# Fitting an antibody Fv to ferrous iron transport protein A

An arginine on a helix, with leucines and a glutamate close by, was the most distinctive residue of this site on ferrous iron transport protein A from Spirochaetota. The binder was an antibody Fv. All structures and binding effects were computed, and none was measured.

Target sequence: MSLEALEKGKRAVVARIEGGLYAREKLLELGVVPGVPVRKLQGGRNGTVLVEVLGSQVMIGHGLAAKVMLG

Starting Fv: VH: DVQLQESGPSLVKPSQTLSLTCSVTGDSIRKHAWSWIRKFPGNRLEYMGFVYSAEYKRYNPSLKSRISITRDTSKNQYYLDLNSVTTEDTATYYCANIQTMYWGQGTLVTVSA VL: DIVLTQSPATLSVTPGNSVSLSCRASQSISIDLHWYQQKSHESPRLLIKYALLLQSGIPSRFSGSGSGTDFTLSINSVETEDFGMYFCQQARLTPWTFGGGTKLEIK

Here is the predicted structure of the unmutated complex.
């Protein structure tokens, strides 16, 4: 299940990142790496996902969120 | 410039608790995830675990009953406590930033009677 | 845990020659592999992220290649400051693990 698919308000732990070099580097900068907990605060049809990670709220594009696999 | 500096005792006796401090300057520890890594004699490296916040920590399963990683955001420091050490815990201990992948200079801890 | 096997354990080289260092993973780690250099009495320094991406400030004589299970760090025209230990590290699956290292030494 991806971060894109995670239900609003739910928390999960990142299992792995799928995608290319760009996706990995961007997500690393935000602290979205294997073993880190994330919580979906808002998300949906408008192409972005609001996520809590490392005590901060960040906006993640729909495409990047689809590459974050949860465990 | 972000700098990481390990500090603590260089000698610890078996069965005691090894306690180390990582002091971070140049950025807030709240913004990142922070780890401890150790290098044994013979060049073997081991990720020990990381801390994300007061509630979220991830430990290497090999250490989970003995390890505690905590932080104090007011001092901009985070800490390693490793309980019940043996001579096999002799290593150089590094603190590191997970996102930038930058390491501190390391501190040698010898566990000896 | 994912085991990373580095070979050779020691590589002797005359400065000016080129070398390749191998890292092999016990299962596919995609491109989730990083390379570090550690010189005597220094902390590890990141060279390559994600198998391929040269870290800012690292000389262009360093390059990385590979994906899946087989990875290579290449140093074109080795300089005297390049001697030391080289480690690979996987970031695909926790706990993150390191290879045993390759010592690069003067021939």
């Amino acid at each position: 299940m991806s971060l894109e698919a995670l239900e609003k308000g739910k928390r999960a732990v990142v299992a792995r990142i799928e995608g290319g070099l760009y996706a990995r580097e961007k997500l690393l900068e935000l602290g979205v790496v294997p073993g880190v907990p994330v919580r979906k605060l808002q998300g949906g049809r408008n192409g972005t996902v609001l996520v809590e990670v490392l005590g901060s709220q960040v906006m993640i594009g729909h495409g990047l969120a689809a590459k974050v696999m949860l465990g | 410039d972000v700098q990481l500096q390990e500090s603590g005792p260089s000698l610890v006796k078996p069965s005691q608790t090894l306690s180390l401090t990582c002091s971070v300057t140049g950025d807030s520890i709240r913004k990142h995830a922070w780890s401890w890594i150790r290098k044994f004699p013979g060049n073997r490296l081991e990720y020990m675990g990381f801390v994300y916040s007061a509630e979220y920590k991830r430990y290497n399963p090999s250490l989970k009953s003995r390890i505690s990683i905590t932080r104090d955001t007011s001092k901009n420091q985070y800490y390693l406590d490793l309980n019940s050490v043996t001579t096999e815990d002799t290593a150089t201990y590094y603190c590191a930033n997970i996102q930038t992948m930058y390491w501190g200079q390391g501190t040698l801890v010898t566990v000896s009677a | 845990d994912i085991v990373l096997t580095q070979s050779p354990a020691t590589l002797s080289v005359t400065p000016g020659n080129s070398v390749s260092l191998s890292c092999r993973a016990s299962q596919s780690i995609s491109i989730d592999l990083h390379w570090y250099q550690q010189k005597s009495h220094e902390s590890p320094r990141l060279l390559i992220k994600y198998a391929l991406l040269l870290q800012s400030g690292i000389p262009s004589r360093f390059s990385g290649s590979g994906s899946g299970t087989d990875f290579t760090l290449s140093i074109n025209s080795v300089e005297t400051e390049d001697f030391g230990m080289y480690f690979c590290q996987q970031a695909r699956l926790t706990p993150w693990t390191f290879g045993g290292g390759t010592k690069l030494e003067i021939k």

Residues were numbered sequentially along each chain, without an antibody numbering scheme. At the start, the light chain met the target's helical Leu21, Arg24, Glu25 and Leu28, and reached its loop at Val33 and Pro34. The heavy chain lay over target Gly31, Gly35, Val36, Pro37 and Leu54. Each mutant was compared with its parent, the best design up to that point.

## Light-chain S30Y and K49Y

Light-chain S30Y and K49Y were evaluated together, and the mutant was predicted to be a far looser binder than the parent. Ser30 in CDR-L1 had hydrogen-bonded to target Arg24, and framework Lys49 had formed a salt bridge with target Glu25. The tyrosines merely rested against Arg24 and Leu28, respectively, probably a poor exchange for polar partners. The parent was kept.

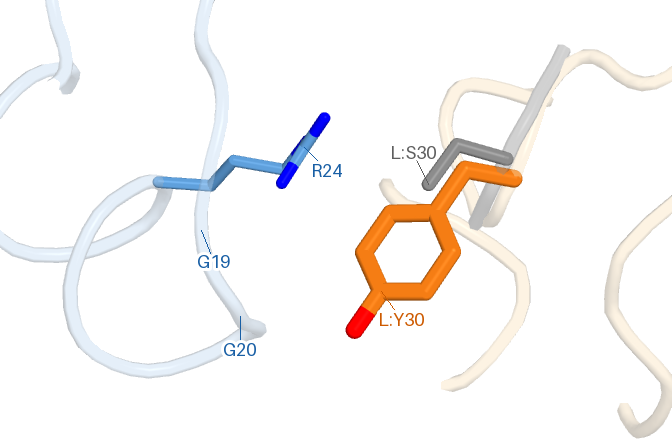
Light-chain S30Y near target Gly19, Gly20 and Arg24, with the old side chain gray, the new one orange and target residues blue. Dashes in these pictures mark polar contacts in a single prediction; the text counts only contacts that most of the models share.

## Heavy-chain A33I and light-chain T94V

When heavy-chain A33I and light-chain T94V were applied, predicted binding went up. Ala33 in CDR-H1 had only grazed target Leu54, whereas isoleucine reached Gly31, Val36 and Leu54, apparently filling a nonpolar space. Heavy-chain Gln99 also gained a hydrogen bond to the backbone of target Glu29. In CDR-L3, valine kept threonine's contact with target Pro34. Neither replacement could be credited alone, and both were carried forward.

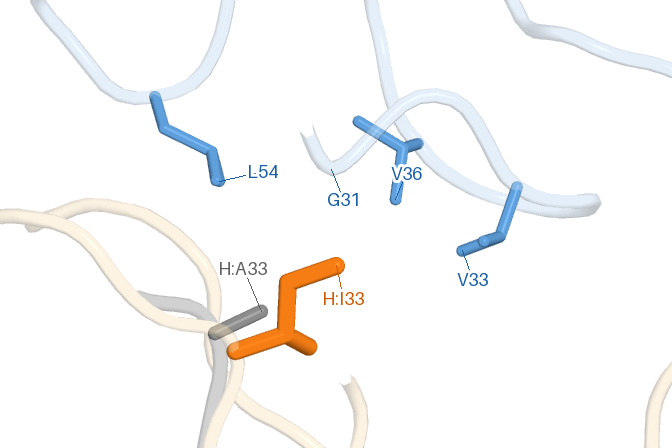
Heavy-chain A33I beside target Gly31, Val33, Val36 and Leu54.

## Heavy-chain I33E and Y52S

In the presence of heavy-chain I33E and Y52S, modelled binding appeared diminished. Glutamate touched the same residues as isoleucine, but put a charge among nonpolar neighbors. In CDR-H2, serine lost the tyrosine's contact with target Pro37 and scarcely reached Leu54. Heavy-chain Gln99 also let go of target Glu29 and Gly31. The mutant was dropped.

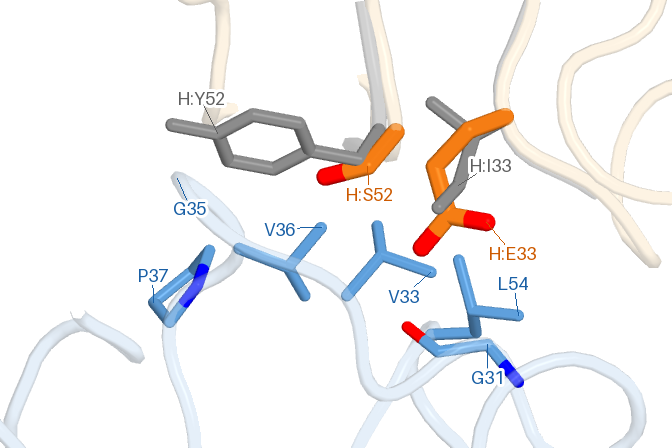
Heavy-chain I33E and Y52S with target Gly31, Val36, Pro37 and Leu54.

## Heavy-chain M101F

With heavy-chain M101F, the Fv was expected to bind about as tightly as the parent. Phenylalanine in CDR-H3 settled against target Leu28, which methionine had only brushed. Closer contact brought no clear benefit, and methionine stayed.

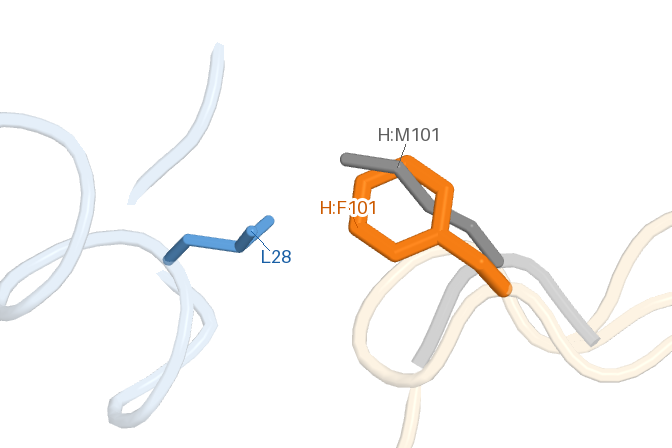
Heavy-chain M101F next to target Leu28.

## Heavy-chain R30K and Y56N

Heavy-chain R30K and Y56N left the Fv about equally potent in predicted binding. Position 30 in CDR-H1 remained marginal to target Leu54. In CDR-H2, asparagine kept contact with target Pro37 but lost the tyrosine's hydrogen bond to Arg11, suggesting that this bond was dispensable. Neither replacement was adopted.

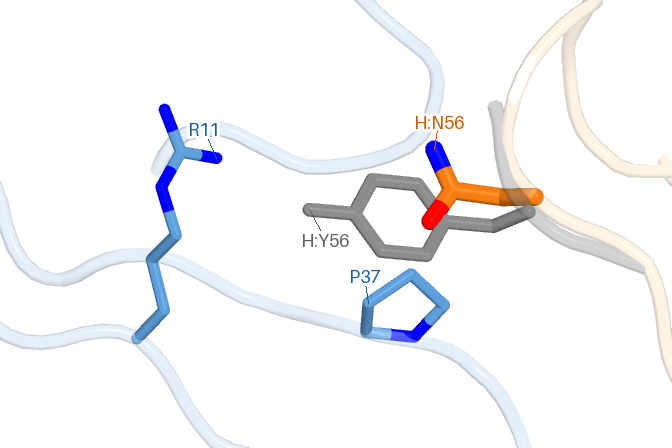
Heavy-chain Y56N with target Arg11 and Pro37.

## Heavy-chain Y52S and light-chain Y50E

The mutant with heavy-chain Y52S and light-chain Y50E was predicted to bind far less avidly than the parent. Tyr52 had covered target Pro37 and Leu54, while Tyr50 in CDR-L2 had lain across target Leu21, Arg24, Glu25 and Leu28. Without these rings, the Fv could not be placed reliably on the target, so the new contacts were unknown. The parent stood.

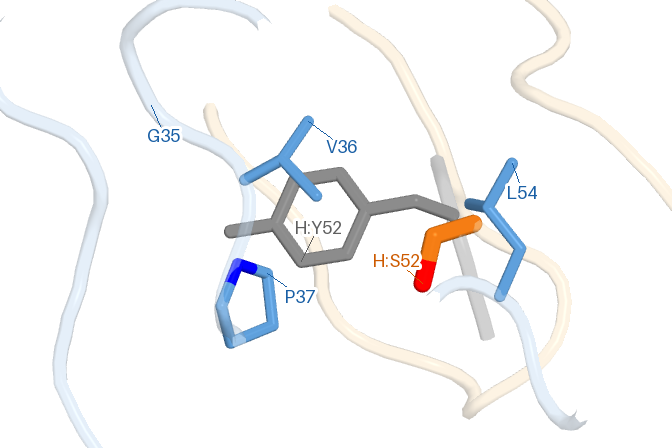
Heavy-chain Y52S, laid onto the parent's pose, near target Val36, Pro37 and Leu54.

## Heavy-chain I33R and Y52K

Heavy-chain I33R and Y52K were examined next, and gave a far looser binder in the prediction. No dependable binding arrangement emerged. Long, positive side chains had replaced those facing target Val36, Pro37 and Leu54, a patch that presumably could not compensate for burying charge. Both were discarded.

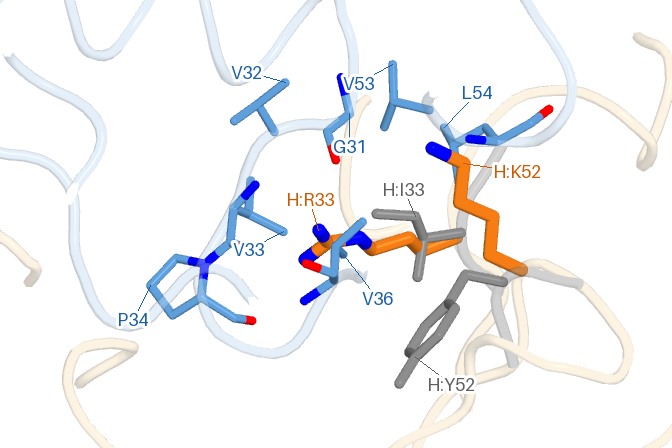
Heavy-chain I33R and Y52K, laid onto the parent's pose, near target Gly31, Val36, Val53 and Leu54.

## Light-chain Y50H and L53Y

When light-chain Y50H and L53Y were introduced into CDR-L2, computed binding went down. Histidine still touched target Leu21 and Arg24 and hydrogen-bonded to Glu25, but no longer reached Leu28. Tyr53 kept leucine's contact with target Glu25 and added Leu21. The smaller, more polar ring at position 50 may have cost more than these gains returned. The parent was retained.

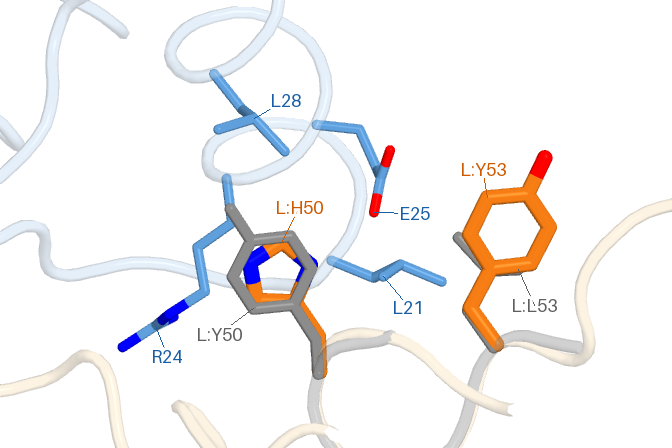
Light-chain Y50H and L53Y against target Leu21, Arg24, Glu25 and Leu28.

## Light-chain Y50R and L52Y

In the presence of light-chain Y50R and L52Y, predicted binding appeared greatly diminished, and the Fv's placement became uncertain. Leu52 in CDR-L2 had only skimmed target Leu21, so losing the extensive contact of Tyr50 was the likelier cause. Arginine there would also have brought a like charge toward target Arg24. The mutant was set aside.

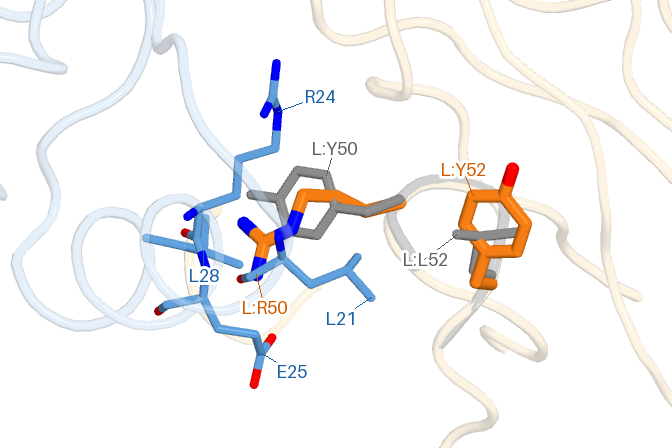
Light-chain Y50R and L52Y, laid onto the parent's pose, near target Leu21, Arg24, Glu25 and Leu28.

## Heavy-chain I33A and R58Y

With heavy-chain I33A and R58Y, the Fv was expected to bind less tightly. Alanine withdrew from target Gly31 and Val36 and hardly met Leu54, and the bond from heavy-chain Gln99 to target Glu29 disappeared. In CDR-H2, Arg58 had only brushed target Val13 and Gly35, and tyrosine made no lasting contact. The result supported a role for Ile33 without isolating it, and the parent was kept.

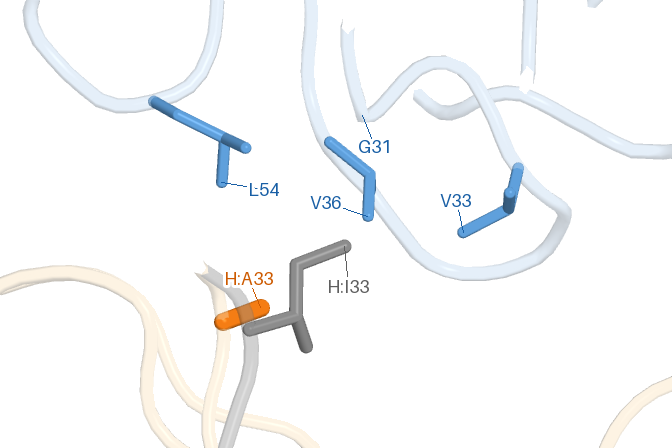
Heavy-chain I33A beside target Gly31, Val33, Val36 and Leu54.

## Light-chain S30P and L52F

Light-chain S30P and L52F rendered the Fv about as potent as the parent in modelled binding. Proline gave up the hydrogen bond to target Arg24, and phenylalanine lost a faint contact with Leu21. The Ser30 bond thus seemed expendable, so the earlier S30Y and K49Y result more likely reflected the lost salt bridge or the added bulk. Neither replacement was kept.

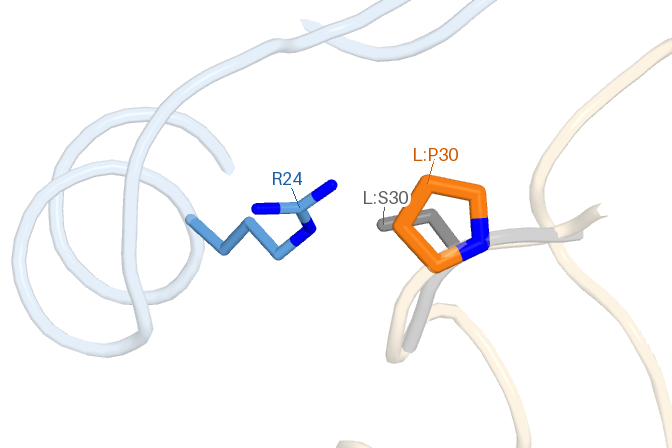
Light-chain S30P next to target Arg24.

## Light-chain V94F

The Fv with light-chain V94F was predicted to bind more avidly than the parent. Its local contacts did not explain this: valine had touched target Pro34, whereas phenylalanine held no persistent contact. Elsewhere, heavy-chain Phe50 met target Val36, Tyr56 met Val13, and Tyr52 hydrogen-bonded to the Pro37 backbone, while light-chain Arg92 lost its bond to the target's Ile17 backbone. A small shift of the Fv may have been responsible. This mutant became the parent.

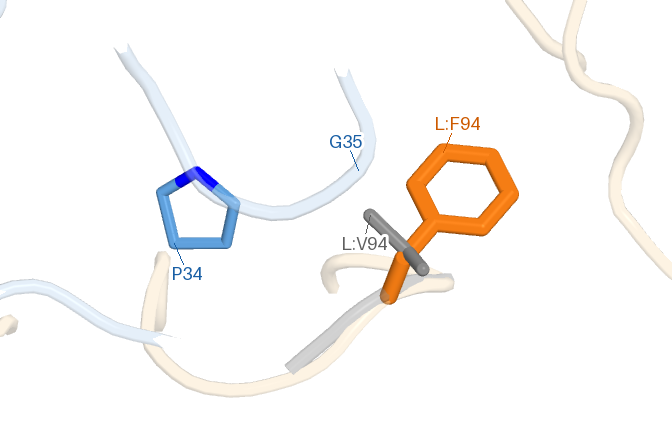
Light-chain V94F near target Pro34 and Gly35.

## Light-chain Y50E

Light-chain Y50E was then evaluated alone, and the mutant was a far looser binder by prediction, with no trustworthy pose. Tyrosine had covered target Leu21, Arg24 and Leu28. Glutamate might have paired with Arg24, but offered little to the leucines and would have sat near Glu25. Together with the histidine and arginine mutants, this suggested a need for a large, uncharged ring. Tyr50 stayed.

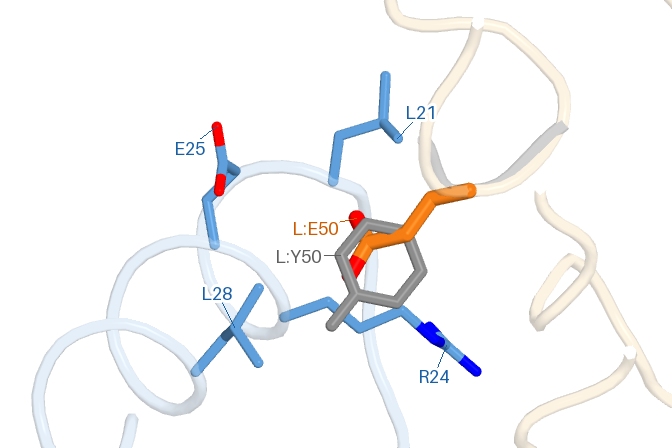
Light-chain Y50E, laid onto the parent's pose, near target Leu21, Arg24, Glu25 and Leu28.

## Light-chain F94V and W96F

When light-chain F94V and W96F were applied, predicted binding went up. The restored valine lightly touched target Pro34 and Gly35. Trp96 in CDR-L3 had only skirted target Val33 and Pro34, whereas the smaller phenylalanine sat against Pro34, as aromatic rings often do with proline. Because returning to valine undid an earlier favorable change, W96F was the likelier contributor. Both were carried forward.

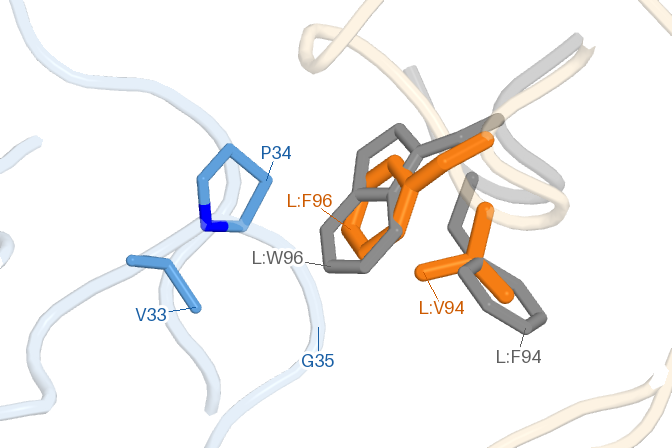
Light-chain F94V and W96F with target Val33, Pro34 and Gly35.

## Heavy-chain K31R and light-chain F96Y

In the presence of heavy-chain K31R and light-chain F96Y, computed binding appeared diminished. Position 31 in CDR-H1 stayed peripheral to target Leu54, but Tyr96 only grazed target Val33 and Pro34, perhaps because its hydroxyl fitted poorly. Light-chain Val94 gained contact with Pro34, and Arg92 regained its bond to target Ile17. Heavy-chain Tyr52, however, lost target Val53 and its backbone bonds to Pro37 and Leu54. The parent remained.

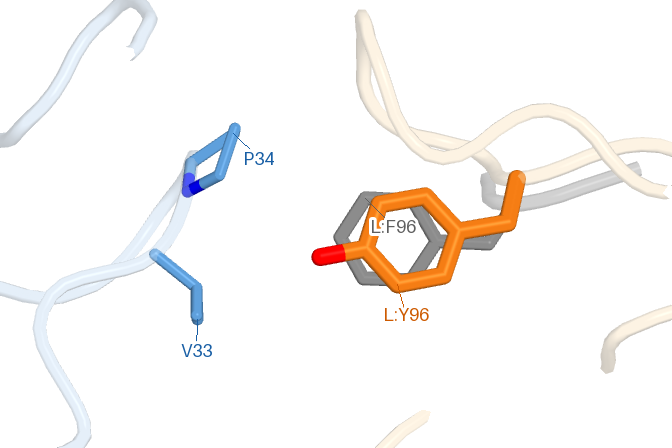
Light-chain F96Y beside target Val33 and Pro34.

## The resulting design

The best design carried heavy-chain A33I and light-chain T94V and W96F. It was predicted to bind far better than the starting Fv, with a confidently modelled interface.

Final Fv: VH: DVQLQESGPSLVKPSQTLSLTCSVTGDSIRKHIWSWIRKFPGNRLEYMGFVYSAEYKRYNPSLKSRISITRDTSKNQYYLDLNSVTTEDTATYYCANIQTMYWGQGTLVTVSA VL: DIVLTQSPATLSVTPGNSVSLSCRASQSISIDLHWYQQKSHESPRLLIKYALLLQSGIPSRFSGSGSGTDFTLSINSVETEDFGMYFCQQARLVPFTFGGGTKLEIK

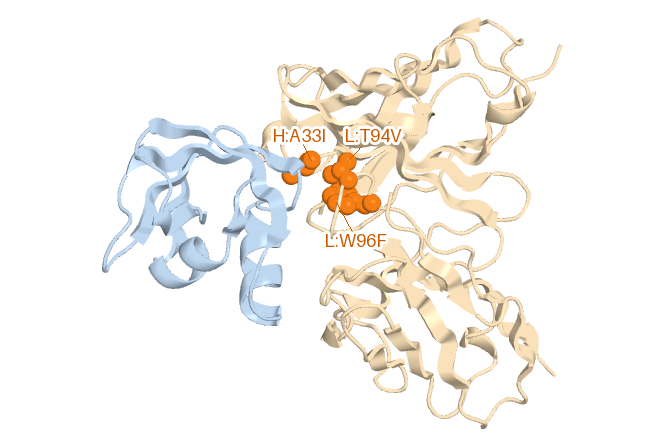
The whole final complex, with the target pale blue, the binder pale orange and side chains that differ from the start as orange spheres.

## What the target wanted

On the target's helix, the predictions favored light-chain Tyr50 over Arg24 and Leu28, flanked by light-chain Asp32 and Lys49 in salt bridges with Arg24 and Glu25. Around target Val36, Pro37 and Leu54, they favored a branched hydrophobic residue at heavy-chain 33 and tyrosine at heavy-chain 52, whose ring and backbone-directed hydrogen bonds both suited the patch. Target Pro34 was best served by light-chain Phe96, with Val94 nearby.

Heavy-chain 30, 56 and 101 and light-chain 30 and 52 tolerated some change without predicted gain. The predictions argued against charge at light-chain 50 and, less directly because the replacements came in pairs, against charged or small residues at heavy-chain 33 and 52, losing light-chain Lys49, and adding a hydroxyl at light-chain 96.